# Nanobody interface edits against a plant RING-type E3 ubiquitin transferase

The target is a RING-type E3 ubiquitin transferase from the flowering plant group Pentapetalae, and its sequence here may cover only one domain.

Target sequence: MQQGASDADLNILPKYRFQASKDEEKANIAAGTMVPIETSSGYMANDQILSSEDAECCICLCPYEDGTELHALPCNHHFHSTCIVKWLKMNATCPLCKYNILKGNDQV

Starting nanobody (VHH, 122 residues): QVQLQESGGGSVQPGGSLTLSCAASGYGFTTVISGWFRQAPGKENEGVAAIHREVGFATYADSVKGRFTISRDNAKDTVYLRMNSLKPEDTAIYYCASGTRDLRTGRFRKYWGQGTQVTVSS

In silico complex, binder last:
Amino acid sequence: MQQGASDADLNILPKYRFQASKDEEKANIAAGTMVPIETSSGYMANDQILSSEDAECCICLCPYEDGTELHALPCNHHFHSTCIVKWLKMNATCPLCKYNILKGNDQV
Amino acid sequence: QVQLQESGGGSVQPGGSLTLSCAASGYGFTTVISGWFRQAPGKENEGVAAIHREVGFATYADSVKGRFTISRDNAKDTVYLRMNSLKPEDTAIYYCASGTRDLRTGRFRKYWGQGTQVTVSS
């Protein structure tokens, strides 16, 4: 029996914007950077550099494009925001490792 | 340890139809997601369609929506791409890809097939 995440559960997830690398040499090593958005903490949010192998959504299998919004889960897996939101509303677990975001959110 | 075998490619006239198949073989894995990609001459690889094995959620590139349908047969560990109303711009090598989980280690890996040629011309 599946249990989906509520809108409130989803609003807690960190959001990022993907910035594709403009440097061709850098793009061969790192496809781009996940830049945090909607931060409310007093601490600096850190960018996350993605290799070309990691810069894709494992729900649709498509690479990230410049400007695309992403979510990261507490297990550090990331996805297109539109893909993972729809997935989590039906299954509150990471599609890749089955980390349950409802259990983790309860602990915080 | 996971092998993907595409089939169903060929030549067809504009407006025609083809169905591609991709069968997975091997032991000790479960397929999480399967998809189709294509590479036309002189172009970069692009995603065509993907389907989530357990949920059945499918996504499509805008250029193929309404013409292509992805489906799966989980009992055969096979995914299909039914291509209707084919156009010359659909000419490409089509590659199957699968994201799998190793049942022993839990590691997620993406595997690619060898590709199958689809040619749309008169």

The site comprises two target loops, around Glu56 to Cys62 and Pro95 to Lys98, and a helix bearing Lys86, Trp87 and Met90. Numbering is sequential along each chain rather than by an antibody scheme. All structures and binding effects are computed, not measured. Each round edits the binder, starting from the best design so far.

## The Glu56 to Cys62 loop and its surroundings

Round 1 tests Gly35Gln in CDR1, where the glycine grazes target Leu61. Predicted binding goes down. The variant cannot be placed reliably, so its contacts are unknown, but a long polar side chain may fit poorly beside the leucine.

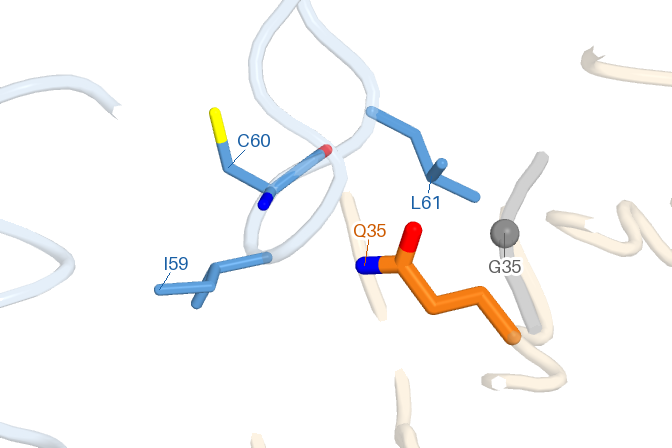
Gly35Gln near target Ile59, Cys60 and Leu61, with the old side chain gray, the new one orange and target residues blue. These views use one predicted model apiece and draw its polar contacts as dashes; the description keeps to bonds found in a majority of the models.

Round 2 tests Lys110Asn in CDR3, where the lysine lies against target Glu56 and forms a salt bridge with it. Relative to the best design so far, the edit lowers predicted affinity. No dependable complex emerges. Asparagine is shorter and neutral, so loss of the charge pair is the likely cause.

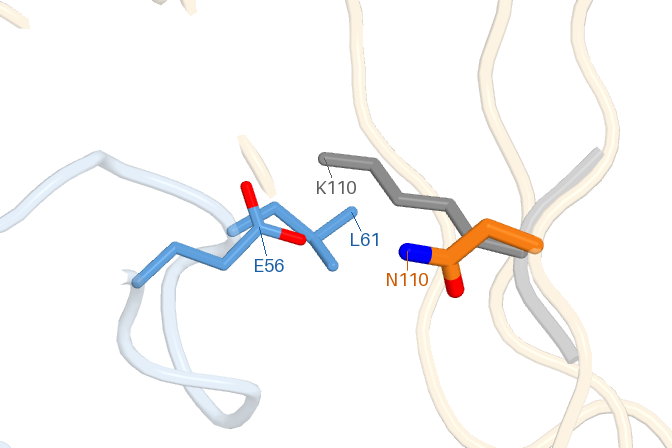
Lys110Asn overlaid on the earlier pose, with target Glu56 and Leu61.

Round 3 pairs Gly35Ala, at the edge of target Leu61, with Val55Ile in CDR2, where the valine rests on target Trp87. The variant shows no clear predicted gain or loss and is set aside. The alanine sits against Leu61, the isoleucine retains Trp87, and binder Lys110 gains a hydrogen bond to the Leu61 backbone. Small nonpolar additions appear tolerated here.

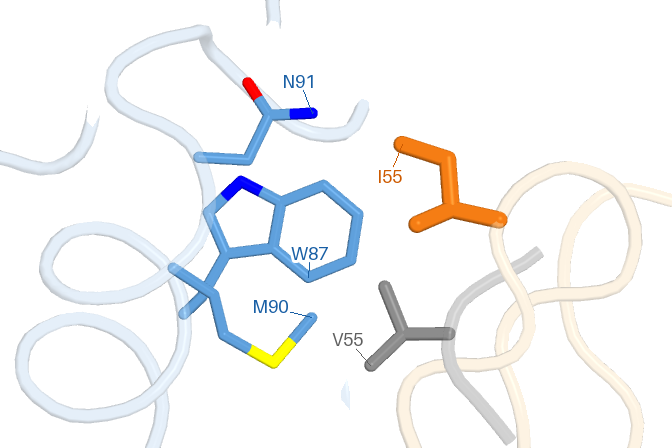
Val55Ile with target Trp87, Met90 and Asn91.

## CDR2 and CDR3 across the helix and loops

Round 4 combines His52Met, Arg101Val and Phe108Ser. The histidine contacts target Trp87 and Pro95, the arginine hydrogen-bonds to the target Leu96 backbone, and the phenylalanine covers target Cys58 and Leu96. In the model, this mutant looks like a step backward. Its placement is uncertain. Removing two rings and a hydrogen-bonding side chain probably costs contact, though no single edit can be blamed.

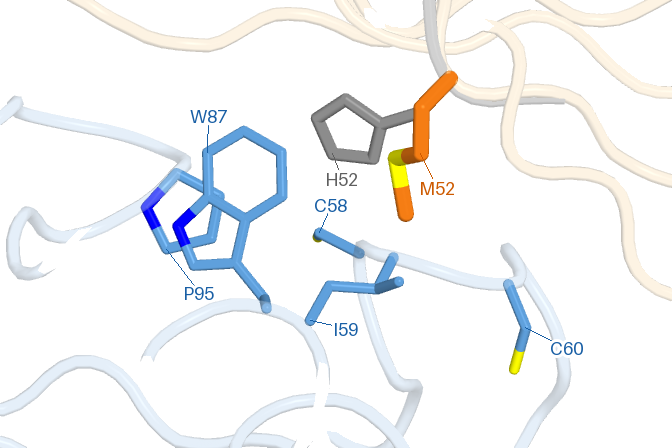
His52Met overlaid on the earlier pose, with target Cys58 to Cys60, Trp87 and Pro95.

Round 5 makes Thr59Asn, where the threonine meets target Cys60, and Phe108Tyr, where the ring meets target Cys58 and Leu96. Predicted binding stays about level, and neither edit is retained. The asparagine only brushes target Ile59 and Cys60, while the tyrosine adds target Glu56 to the ring's contacts. Binder Lys110 gains a hydrogen bond to the target Leu61 backbone. Small gains and losses may cancel.

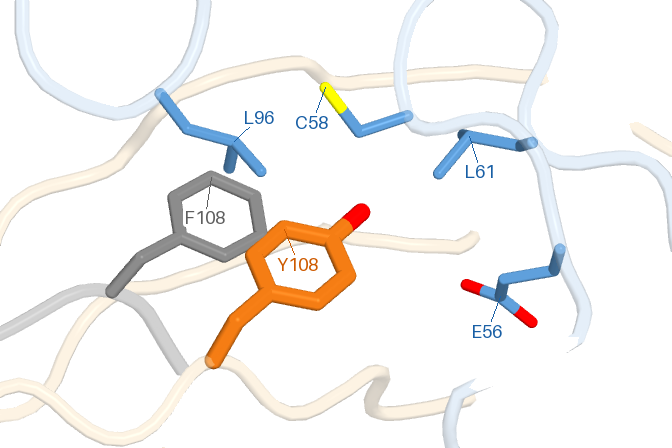
Phe108Tyr with target Glu56, Cys58, Leu61 and Leu96.

Round 6 tests Phe57Tyr in CDR2, where the phenylalanine leans on target Lys86. Computed affinity remains near baseline, so phenylalanine stays. The tyrosine instead contacts target Ile59, Trp87 and Met90, suggesting that either ring suits this largely nonpolar patch and that the hydroxyl adds little.

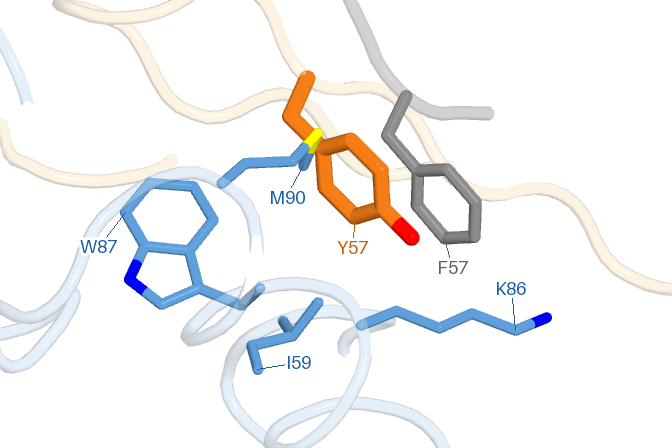
Phe57Tyr with target Ile59, Lys86, Trp87 and Met90.

Round 7 combines Ala50Glu, Val55Gly and Arg101Phe, at residues that respectively contact target Cys60, Trp87 and the Leu96 backbone. The variant is predicted to bind worse and is dropped. Its binding geometry is unresolved. Plausible costs include a charge forced against the cysteine, lost cover for the tryptophan and removal of the arginine's hydrogen bond.

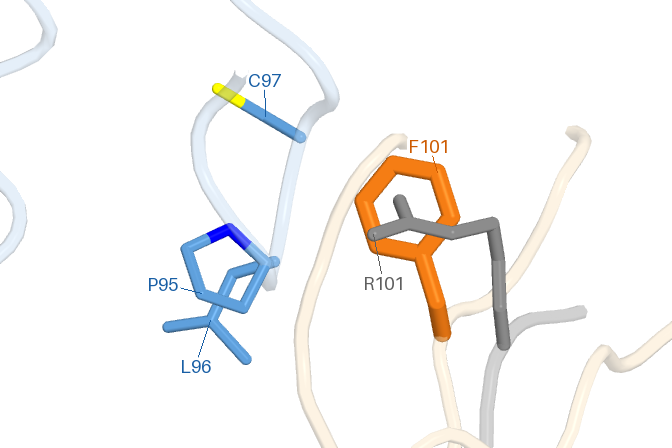
Arg101Phe overlaid on the earlier pose, with target Pro95, Leu96 and Cys97.

## Around target Leu61 and Leu96

Round 8 tests Ser34Trp in CDR1, where the serine has only marginal contact with target Leu61. In the model this looks like an improvement, and it becomes the best design so far. The tryptophan is just as peripheral to Leu61, so the contacts do not explain the gain.

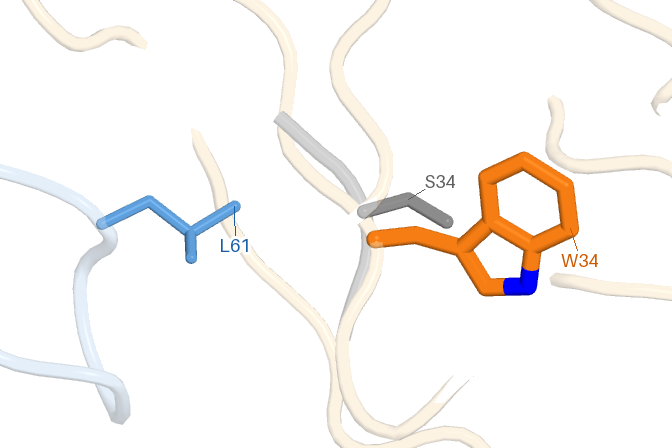
Ser34Trp with target Leu61.

Round 9 makes Gly99Leu and Phe108Tyr in CDR3. The glycine skims target Leu61, and the phenylalanine lies on target Cys58 and Leu96. Predicted binding goes up, and both edits are carried forward. The new leucine settles against Cys58 and Leu61, while the tyrosine contacts Leu96 and hydrogen-bonds to its backbone. Binder Arg101 loses its own bond to that backbone, and binder Lys110 loses its packing against target Glu56.

Leucine plausibly fills a nonpolar gap while tyrosine takes over the backbone bond. Neither edit is tested alone, and Phe108Tyr brings no net gain alongside Thr59Asn in round 5, so the credit belongs to the pair.

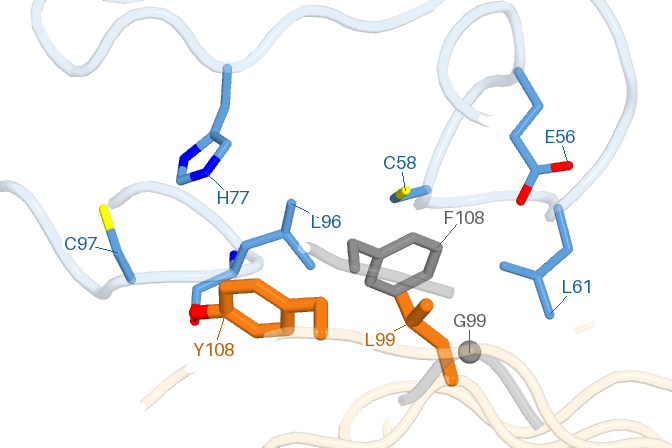
Phe108Tyr and Gly99Leu with target Glu56, Cys58, Leu61, His77, Leu96 and Cys97.

## The Trp87 and Pro95 surface and adjoining loops

Round 10 combines Trp34Tyr, Val55Leu and Phe57Arg. The tryptophan grazes target Leu61, the valine meets target Trp87, and the phenylalanine now spans target Ile59, Lys86, Trp87 and Met90. Against the best design so far, predicted affinity falls sharply. No reliable arrangement is found. Arginine would put a positive charge on a nonpolar patch beside a lysine, a likely penalty, although the other edits may contribute.

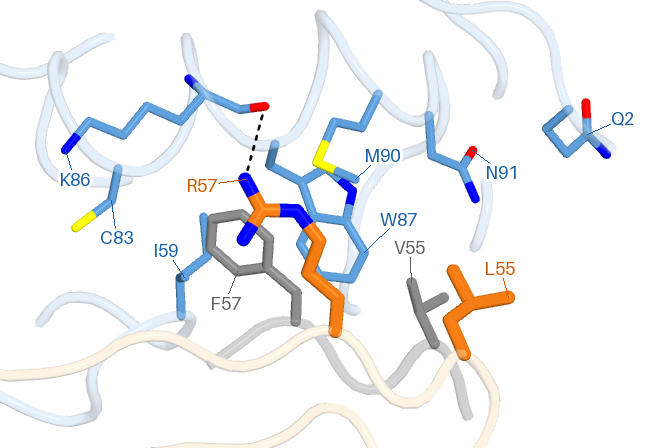
Phe57Arg and Val55Leu with target residues including Ile59, Lys86, Trp87 and Met90.

Round 11 tests His52Asn alone. The histidine touches target Trp87 and Pro95 and, in this design, hydrogen-bonds to the Pro95 backbone. The variant is dropped, with weaker predicted binding. Asparagine keeps only the Trp87 contact, which suggests that losing Pro95 is the cost.

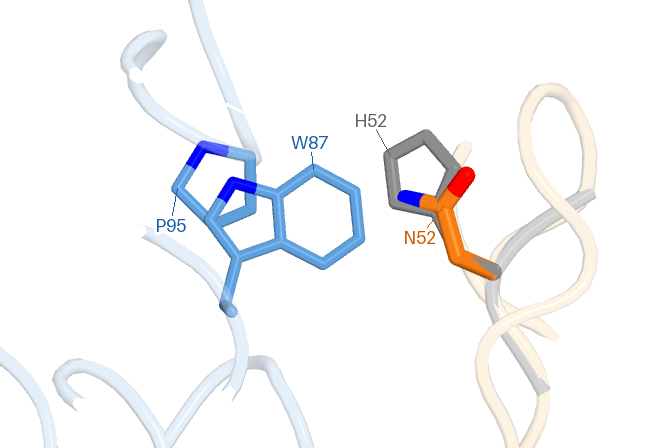
His52Asn with target Trp87 and Pro95.

Round 12 combines His52Arg, Val55Ile and Tyr108Ile. The histidine and valine share target Trp87, while the histidine and tyrosine bond to the backbones of target Pro95 and Leu96, respectively. The prediction is a large step backward. New contacts cannot be assigned with confidence. Isoleucine lacks the tyrosine's hydroxyl and arginine may be too long for the histidine's space, so both bonds could be lost.

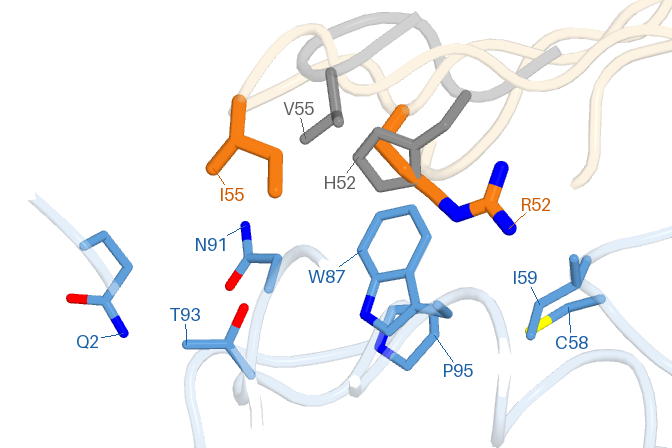
His52Arg and Val55Ile with target residues including Trp87, Asn91, Thr93 and Pro95.

Round 13 makes Gly35Glu, Val55Gly and Tyr108Phe, at residues facing target Leu61, Trp87 and Leu96, respectively. Predicted binding drops steeply. The model settles on no trustworthy complex. A charge beside Leu61, less cover for Trp87 and loss of the tyrosine's hydrogen bond could each play a part.

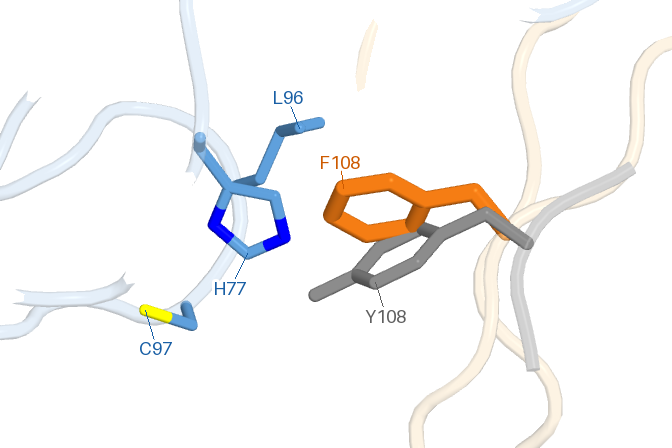
Tyr108Phe overlaid on the earlier pose, with target His77, Leu96 and Cys97.

## CDR1 and CDR2 between the target loops

Round 14 tests Val32Pro, where the valine lightly touches target Pro95 and Leu96. The edit lowers computed affinity relative to the best design so far. The proline rests on Leu96, binder Ala50 reaches target Leu61, binder Arg107 forms a salt bridge with target Asp54, and binder Arg109 meets target Glu53. These added contacts do not explain the decline, though proline may constrain CDR1 unfavorably.

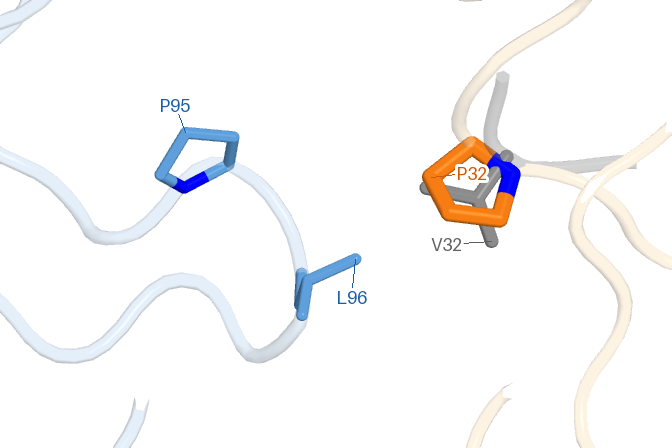
Val32Pro with target Pro95 and Leu96.

Round 15 combines Trp34Leu, Ala50Trp and His52Val. The old tryptophan borders target Leu61, the alanine abuts target Cys60, and the histidine engages target Trp87 and Pro95. The variant is predicted to bind far worse and is discarded. Its position on the target is uncertain. A bulky ring may crowd Cys60, but that effect cannot be separated from the other two edits.

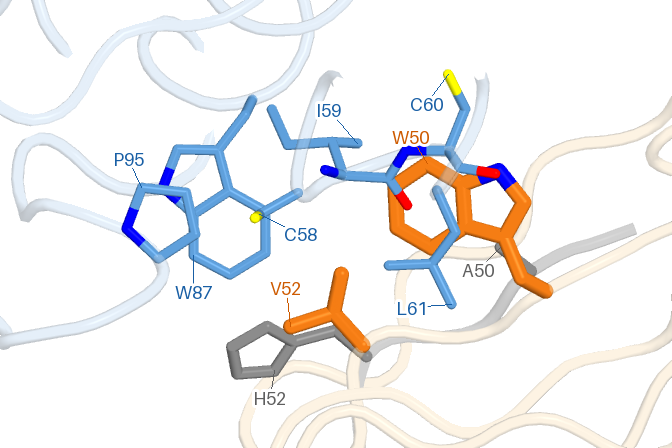
His52Val and Ala50Trp overlaid on the earlier pose, with target Cys58 to Leu61, Trp87 and Pro95.

Round 16 combines Ile33Thr, His52Asn and Val55Ile. Binder Ile33 lies against target Cys58 and Leu61, the histidine engages target Trp87 and Pro95, and the valine meets Trp87. In the model this mutant looks like an improvement, and all three edits are kept. The threonine retains Leu61 and hydrogen-bonds to the Cys58 backbone, while the asparagine and new isoleucine both contact Trp87. Binder Lys65 also comes near target Lys86, a potentially repulsive pairing.

Because His52Asn alone is unfavorable in round 11, its companions evidently offset or alter its effect. The threonine's hydrogen bond is a plausible contributor, but no variant isolates it.

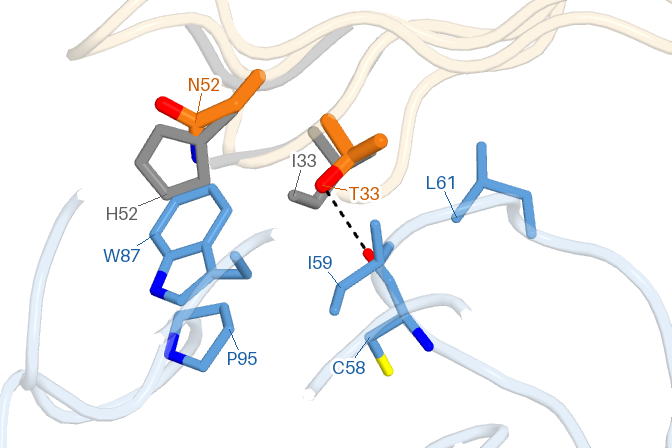
Ile33Thr and His52Asn with target Cys58, Ile59, Leu61, Trp87 and Pro95.

## The whole interface

The best design overall comes from round 16 and carries Ile33Thr, Ser34Trp, His52Asn, Val55Ile, Gly99Leu and Phe108Tyr. It is predicted to bind far better than the starting nanobody, with moderate confidence in the modelled interface.

Final sequence: QVQLQESGGGSVQPGGSLTLSCAASGYGFTTVTWGWFRQAPGKENEGVAAINREIGFATYADSVKGRFTISRDNAKDTVYLRMNSLKPEDTAIYYCASLTRDLRTGRYRKYWGQGTQVTVSS

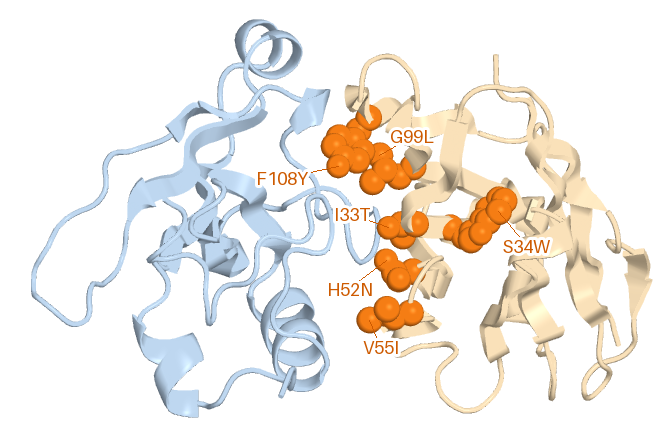
The final complex, with the target pale blue, the binder pale orange and side chains that differ from the start as orange spheres.

The predictions favor nonpolar cover for the target's loops and helix, combined with hydrogen bonds to its backbone. At target Cys58 and Leu61, binder Leu99 supplies hydrophobic bulk and Thr33 a small hydrogen-bonding side chain, with framework Phe37 also against Leu61. At target Leu96, binder Tyr108 offers both a ring and a hydrogen bond. Around target Trp87, the favored binder residues are valine or isoleucine at 55, an aromatic ring at 57, and histidine at 52, or asparagine when accompanied by Thr33 and Ile55. Binder Trp34 is favored for reasons the contacts leave open.

The predictions also favor a positive charge at binder position 110 opposite target Glu56. Binder Glu54 pairs with target Lys98, although no round tests that bridge. Edits to avoid include glutamine at 35, proline at 32 and asparagine at 110. Combined edits argue, less directly, against bulk or charge at 50, glutamate at 35, glycine at 55, arginine at 52 or 57, and loss of the ring at 108.